# Fitting a helix to a streptococcal acetyltransferase

This site on a GNAT family acetyltransferase from Streptococcus poses a mixed chemical problem. Leucine, methionine and tyrosine side chains offer a surface to pack against, but they lie among aspartates, glutamates and an arginine. A binder has to cover the greasy parts while accommodating the charges beside them.

Target sequence: MAITGIEQADILEIDKQVRLRRYDGQHDFSFEWHQDLELVWLIDGDQERYSLDLLNRMYDYLSKNGECYFIEIFEDNQFIPIGDVTLFADDFAIAIGDKRYWKKGIGTKVLQRMIERAREVGLEEIPVEEIYDWNTGPRKLFEKCGFEAVEKTKKGWSYKMIL

Starting minibinder, 88 residues: GRFNEEPTNKEDQIRDLEEAKKILFKLLVEAKEEKATNKQIAQIELSIDISRSLIRKLRAGAPGIQEEFRRRGRQVFEFVDRILAEKQ

Predicted starting complex, target first:
């Protein structure tokens, strides 16, 4: 159990087009997202592409220390993964790796569902360790959903939402 | 850097890997205290795991270990040297 006392759900429903599916150990399809330096810059604040070894380590960490879900879109009679989201007790991370689905409101739907999940598992707040200064779209999205800046970091600001 | 020469004998290879591992453990503690990113912590932990694996295989005389040491050991040593240079 990645968050104390509560088993991670297999599926978190959002609507007929979007759902969140529990990480099942298979992430090879996401490797191409982590070769895209624009995405790496937005997510990690650096210019270092992931090796397969590092990618494997990263998903192992996410799934062992948080509730890791793939963001899935219903297309061509099946759900396909387009990104991931992880809820930790002390952090939160969301990334849409498939750029075809950027700026279509999917991030908002995912964030709202994960706020609901955080309440379901009994968290009193959702902390975000850092939103980079240059990552303005996600910053505005988080603020609209009730997150507030807490303190300056090296590359941006930390945020949190009181539940 | 501290690891510019690639040793060709097992004892020197293990010594260099043990030294890198010691440095990596210290870097890991510092990274956690400074709230480094999950990616940064994963990079350090990966290098520790690679070092442990190479030491074990070198001690056992595993088939193909010299080629693996050259490839993966270089990865570890270059990472350690880069991080130490960044702290200066």
């Amino acid at each position: 159990m990645a968050i104390t006392g509560i088993e991670q759900a297999d599926i978190l429903e959002i609507d007929k087009q979007v759902r969140l599916r529990r990480y099942d150990g298979q992430h090879d399809f996401s490797f191409e997202w982590h070769q895209d330096l624009e995405l790496v810059w937005l997510i990690d604040g650096d210019q270092e592409r992931y090796s397969l070894d590092l990618l494997n380590r990263m998903y192992d960490y996410l799934s062992k220390n948080g509730e890791c879900y793939f963001i899935e879109i219903f297309e061509d009679n099946q759900f396909i993964p387009i990104g991931d989201v992880t809820l930790f007790a002390d952090d939160f991370a969301i990334a849409i790796g498939d750029k075809r689905y950027w700026k279509k409101g999917i991030g908002t739907k995912v964030l709202q569902r994960m706020i609901e999940r955080a309440r379901e598992v009994g968290l009193e707040e959702i902390p975000v360790e850092e939103i980079y200064d240059w990552n303005t779209g996600p910053r505005k999205l988080f603020e609209k959903c009730g997150f507030e800046a807490v303190e300056k970091t090296k590359k941006g600001w930390s945020y949190k939402m009181i539940l | 850097g501290r690891f510019n020469e690639e040793p060709t004998n097992k004892e020197d290879q293990i010594r260099d890997l043990e030294e890198a591992k010691k440095i990596l453990f210290k870097l890991l503690v510092e990274a956690k205290e400074e709230k480094a990113t999950n990616k940064q912590i994963a990079q350090i932990e990966l290098s520790i795991d690679i070092s442990r694996s190479l030491i074990r295989k070198l001690r056992a005389g595993a088939p193909g270990i010299q080629e693996e040491f050259r490839r993966r050991g270089r990865q570890v040593f270059e990472f350690v040297d880069r991080i130490l240079a960044e702290k200066q």

The starting design met the target mainly through helix 2, with additional salt bridges from helix 3. Each step mutated the best design so far, called the baseline. All structures and binding changes here came from a structure prediction model, not from measurements.

## The interface edge and the scaffold

Step 1, Q43→N/R72→M, was predicted to bind far more weakly. On binder helix 2, Q43 had hydrogen-bonded to target E48 and rested against L54, while R72 on helix 3 had paired with target D53. Asparagine has less reach and methionine has no charge, so either could have contributed. The variant could not be placed reliably.

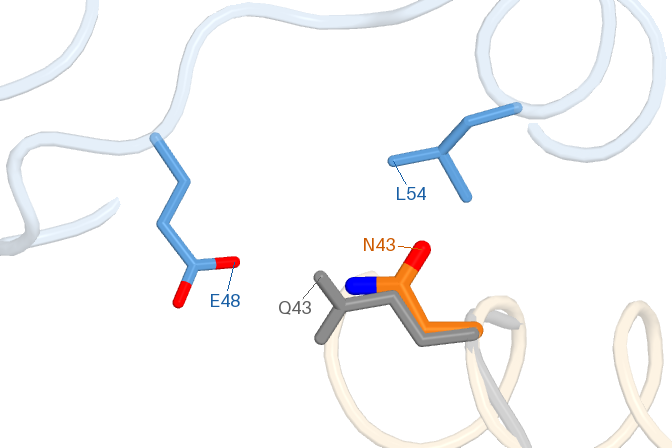
Q43→N overlaid on the earlier pose, with the old side chain in gray, the new one in orange and target E48 and L54 in blue. The close-ups each come from a single predicted structure, whose polar contacts are dashed; only those that persist from model to model count as bonds in the text.

In step 2, F25→K on helix 1 made the modelled interaction weaker. Binder F25 had no stable contact with the target, and the variant's position was uncertain, so contacts did not explain the loss. Replacing an aromatic ring with a charge may have disturbed the binder's own packing.

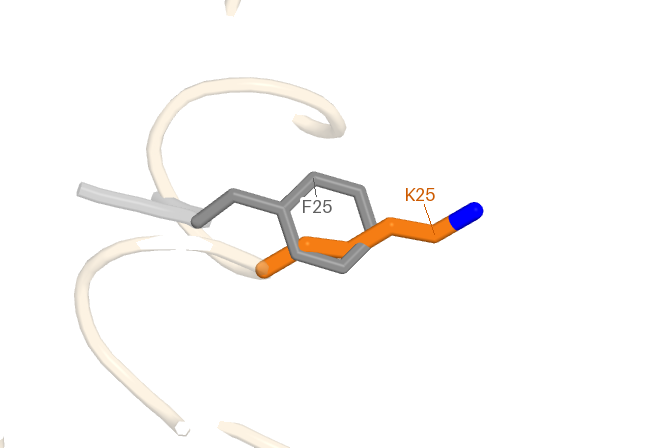
F25→K, with no target residue near enough to draw.

Step 3 tried Q43→W, and the predicted effect was strongly negative. No dependable binding pose emerged. Tryptophan may have been too bulky for the space that glutamine had occupied by target E48 and L54.

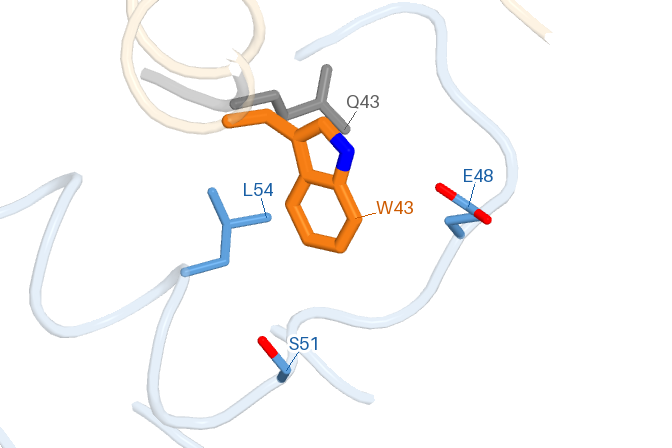
Q43→W beside target E48, S51 and L54.

## The front end of helix 2

With N38→P/E45→L, step 4 was predicted to bind far more tightly. Binder N38 had touched target M58 and Y61 and hydrogen-bonded to the tyrosine; proline lay against Y61 and L62 instead. Binder E45 gave up its salt bridge to target R57, with leucine packing against that arginine, and binder A42 gained contact with target M58.

Proline is often tolerated at the start of a helix, and arginine has a hydrocarbon stem that leucine can cover. Better nonpolar packing was thus a plausible cause, although neither mutation was tested alone. Both entered the baseline.

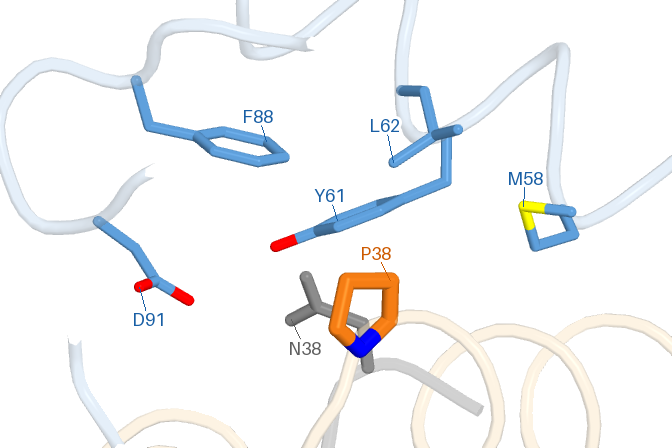
N38→P among target M58, Y61, L62, F88 and D91.

Step 5 combined P38→S/K39→H/R72→F, and the modelled interaction became much weaker. Binder K39 had formed salt bridges with target D44 and D46 and a hydrogen bond to the E48 backbone. Histidine, shorter and usually neutral, hydrogen-bonded to target D46 and Y50 but made no salt bridge. Serine at binder position 38 kept target Y61 but lost L62, and the helix 3 salt bridges to target D53 and E48 disappeared. New hydrogen bonds elsewhere apparently could not compensate.

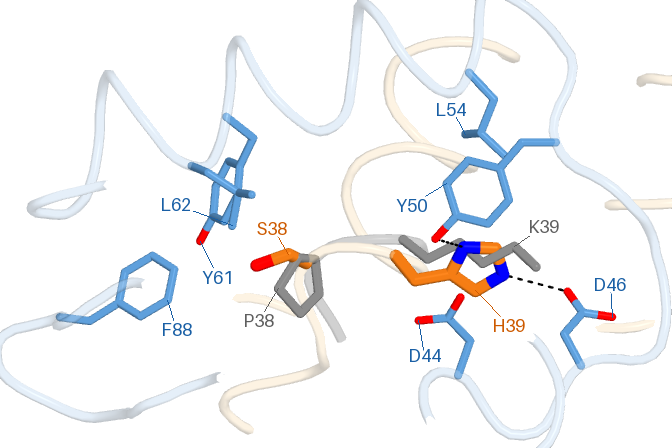
K39→H and P38→S with target D44, D46, Y50, L54, Y61, L62 and F88.

## Helix 3 and the loop before helix 2

R82→K, in step 6, left predicted binding essentially unchanged. Lysine preserved the salt bridge from helix 3 to target E48, suggesting that either positive side chain could serve. The baseline kept arginine.

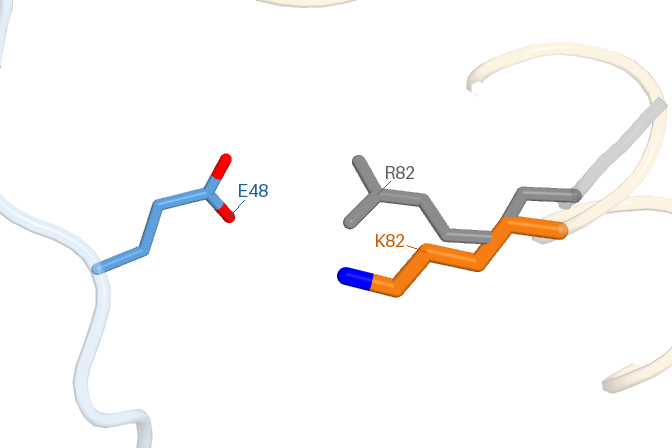
R82→K next to target E48.

Step 7 introduced T37→D/R72→P/R82→M, with a large negative predicted effect. Binder T37, in the loop, had only grazed target Y132, whereas the arginines had paired with target D53 and E48. The variant had no trustworthy pose. Lost charge pairs, an added acid near an acidic surface and a proline within helix 3 were all possible causes.

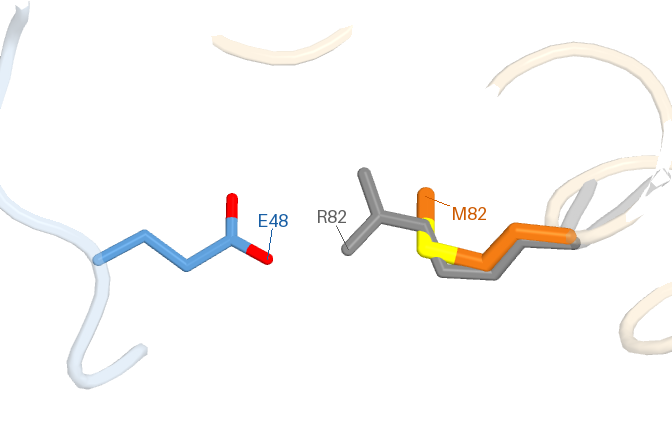
R82→M overlaid on the earlier pose near target E48.

## Around target R57

Step 8, A42→P, was predicted to bind much more weakly. The binder's small alanine had sat against target R57 and M58, and the proline variant could not be positioned with confidence. Proline lacks the backbone hydrogen needed for helical bonding, so further into helix 2 than position 38, it probably distorted the binding surface.

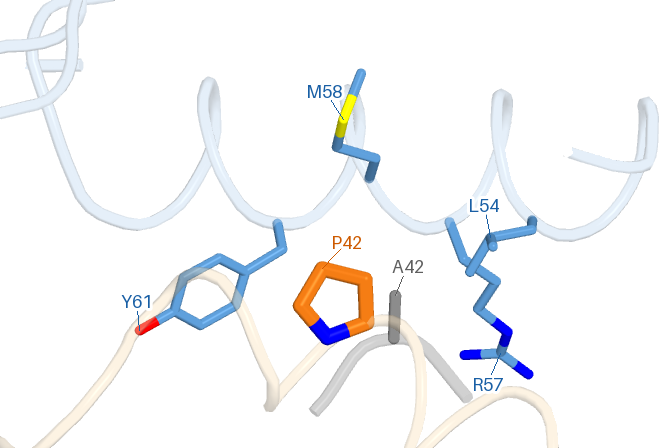
A42→P facing target L54, R57, M58 and Y61.

In step 9, D49→R weakened the modelled interaction sharply. The aspartate on binder helix 2 had formed a salt bridge with target R57. Arginine still touched that residue but brought like charges together, probably turning attraction into repulsion.

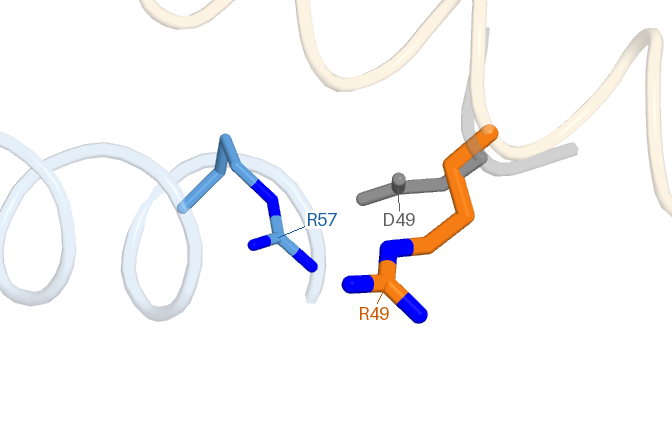
D49→R beside target R57.

Step 10 made the mutation L46→I, and the predicted effect was negative. Leucine on binder helix 2 had packed against target D53 and L54. Isoleucine kept those neighbours and added R57, but binder R72 lost its salt bridge to target D53. Isoleucine branches closer to the backbone and may have suited this helical position less well, despite the added contact.

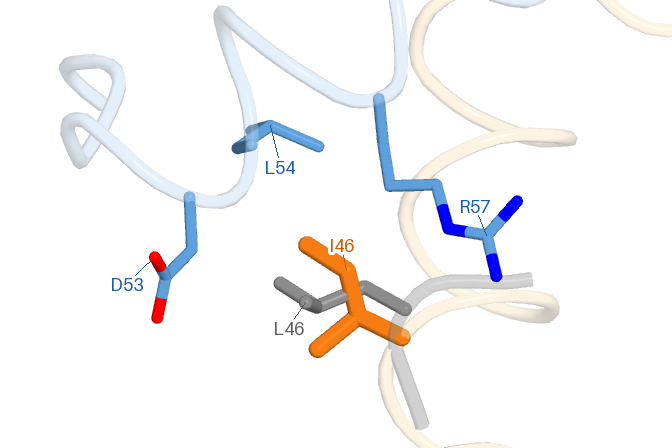
L46→I with target D53, L54 and R57.

For I41→D/L45→E/R82→N, step 11 predicted far weaker binding. Binder I41 and L45 had covered target Y61 and R57 respectively, and binder R82 had paired with target E48. No reliable pose remained. Burying aspartate against a tyrosine ring would be costly, but that could not be separated from restoring glutamate at position 45 or removing the charge at 82.

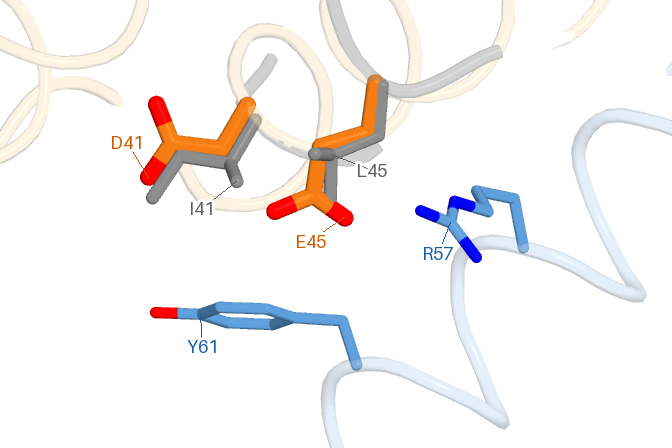
L45→E and I41→D overlaid on the earlier pose near target R57 and Y61.

## The target's acidic patches

Step 12 paired K35→Q/R82→F, and the modelled interaction got much weaker. Binder K35, in the loop, had lain against target E129, while binder R82 had bridged to target E48. Both mutations removed a positive charge beside an acid, a plausible explanation, though the new contacts were too uncertain to read.

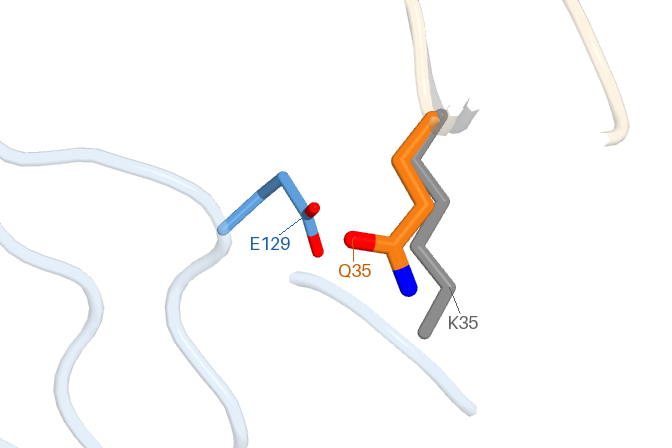
K35→Q overlaid on the earlier pose by target E129.

The predicted effect of step 13, K39→F/Q43→E, was strongly negative. Phenylalanine could not replace the lysine's salt bridges to target D44 and D46, and glutamate put a negative charge where glutamine had hydrogen-bonded to target E48. Either mismatch might explain why no convincing complex emerged.

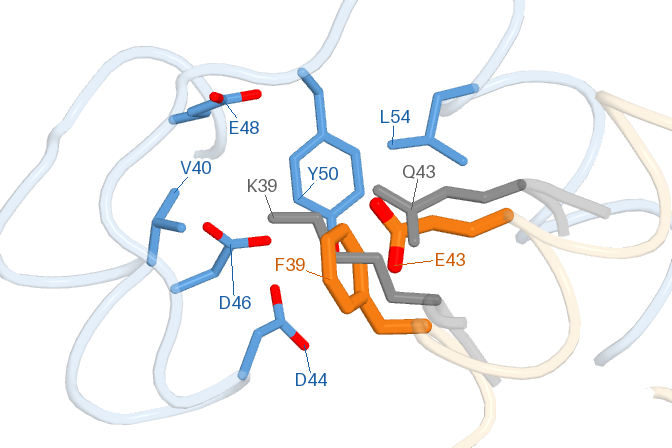
K39→F and Q43→E among target V40, D44, D46, E48, Y50 and L54.

Step 14 tested K39→T alone and was predicted to bind far more weakly, with no well-defined pose. The binder's lysine had laid its long chain against target Y50 and L54 while reaching D44, D46 and the E48 backbone. Threonine offers neither that reach nor the charge. Together with the histidine and phenylalanine variants, this pointed to a need for a long, positive side chain.

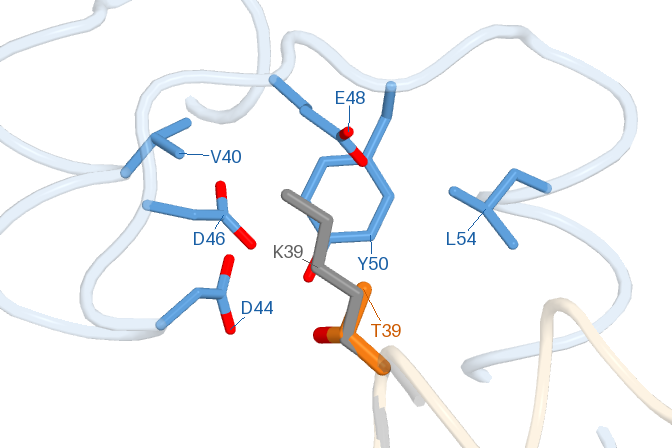
K39→T overlaid on the earlier pose among target V40, D44, D46, E48, Y50 and L54.

## Along helix 2 and back to the loop

In step 15, S53→D made the modelled interaction stronger and joined the baseline. Neither serine nor aspartate at this helix 2 position held a steady contact with the target, so direct contacts did not explain the gain. Binder R72 also lost its salt bridge to target D53. That pair was apparently dispensable here, which made its loss a less persuasive explanation for step 10.

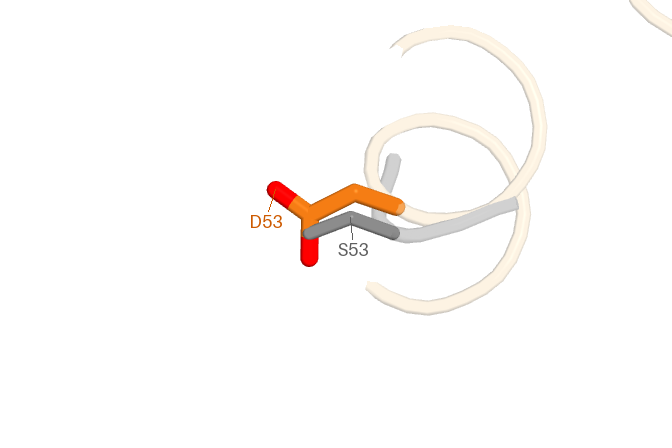
Binder S53→D, with no target residue within drawing range.

Step 16, D16→K/K35→R/P38→N, was predicted to bind more tightly. Where binder K35 had simply touched target E129, arginine formed salt bridges with E129 and E151, hydrogen-bonded to the E129 backbone and leaned on T153. The restored binder N38 contacted target M58, Y61 and L62, whereas proline had by then been touching Y61, L62 and F88. Position 16 on helix 1 made no steady target contact in either form.

Nearby, binder L45 gained contact with target Y61, and binder Q43 lost its hydrogen bond to target E48. Arginine's broad, charged tip offered an attractive explanation for the gain, but the mutations were not tested separately. All three were carried forward.

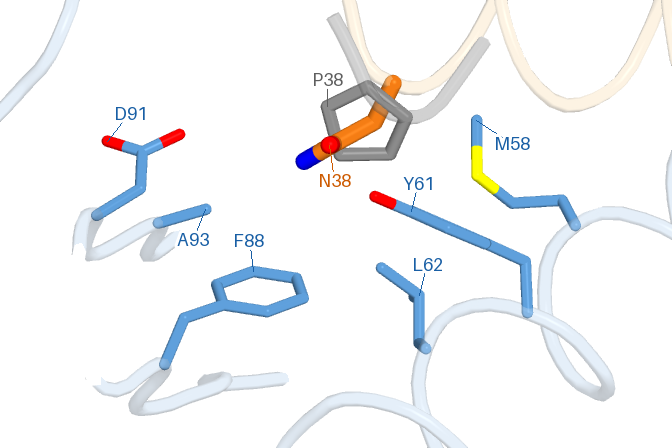
P38→N among target M58, Y61, L62, F88, D91 and A93.

Step 17 brought K32→N/Q43→M/L46→R, and the modelled interaction became far weaker. K32 on binder helix 1 had paired with target D90, binder Q43 had touched target L54, and binder L46 had nestled against target D53, L54 and R57. The variant's placement was unreliable. Losing the salt bridge or forcing a positive charge beside target R57 could each have hurt.

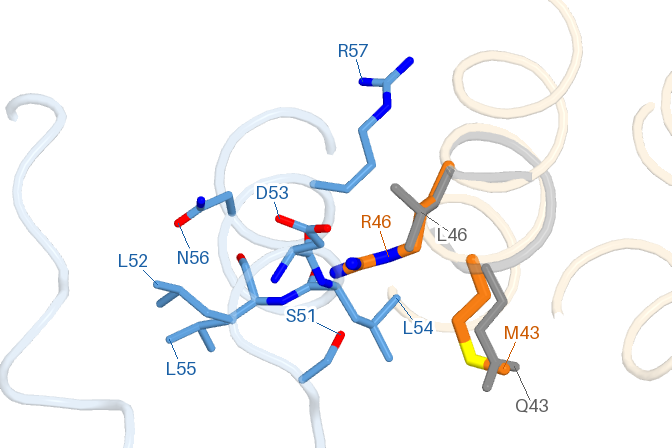
L46→R and Q43→M overlaid on the earlier pose along target residues S51 to R57.

In step 18, R35→A had a strongly negative predicted effect. Alanine only brushed target E129, giving up the arginine's network with E129, E151 and T153. The binder shifted, and its N38 lost contact with target M58. This single mutation suggested that the loop arginine helped hold the binder in position.

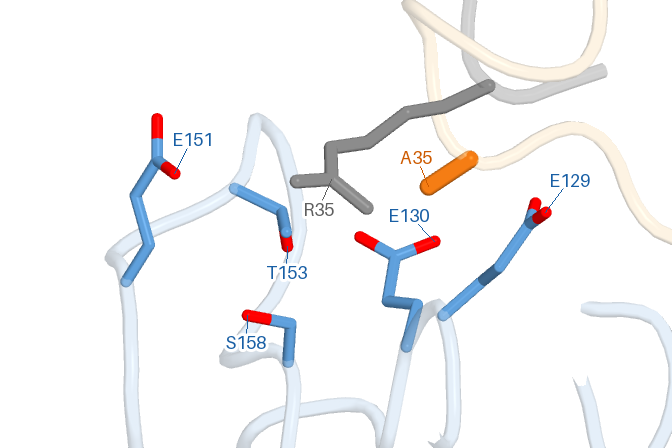
R35→A near target E129, E130, E151, T153 and S158.

## What this target wants

The best design came from step 16 and was predicted to bind far more tightly than the start. It carried D16→K/K35→R/E45→L/S53→D, with position 38 back at its original asparagine.

Final sequence: GRFNEEPTNKEDQIRKLEEAKKILFKLLVEAKEERATNKQIAQILLSIDISRDLIRKLRAGAPGIQEEFRRRGRQVFEFVDRILAEKQ

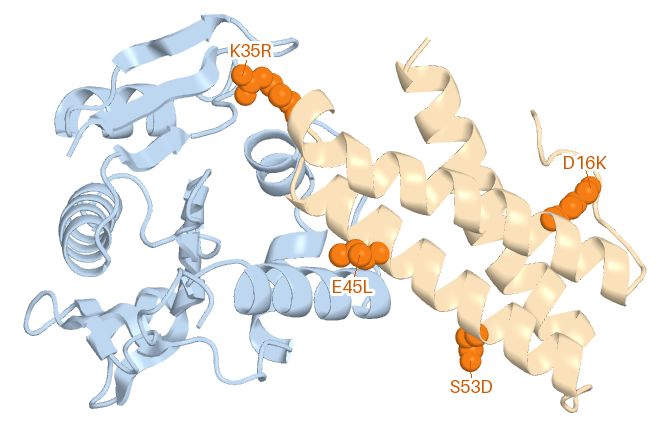
The final complex, with the target in pale blue, the binder in pale orange and side chains that differ from the start as orange spheres.

The predictions favored a helix with a largely nonpolar contact face, flanked by matched charges. The clearest evidence supported binder K39 reaching target D44 and D46, binder R35 engaging target E129 and E151, and an acid at binder position 49 facing target R57. Arginine or lysine served at binder position 82, opposite target E48. Binder K32 paired with target D90 but was never tested alone.

Between those charges, the predictions favored a small A42, leucine over isoleucine at 46 and glutamine over tryptophan at 43. These binder residues, with I41 and L45, covered the target helix from D53 to Y61. Both asparagine and proline at binder position 38 appeared in improved designs, and aspartate at 53 helped without a steady contact. The predictions argued against shortening the positive side chains at 35 and 39, facing target R57 with another arginine, putting proline at 42 or replacing the scaffold's F25 with lysine.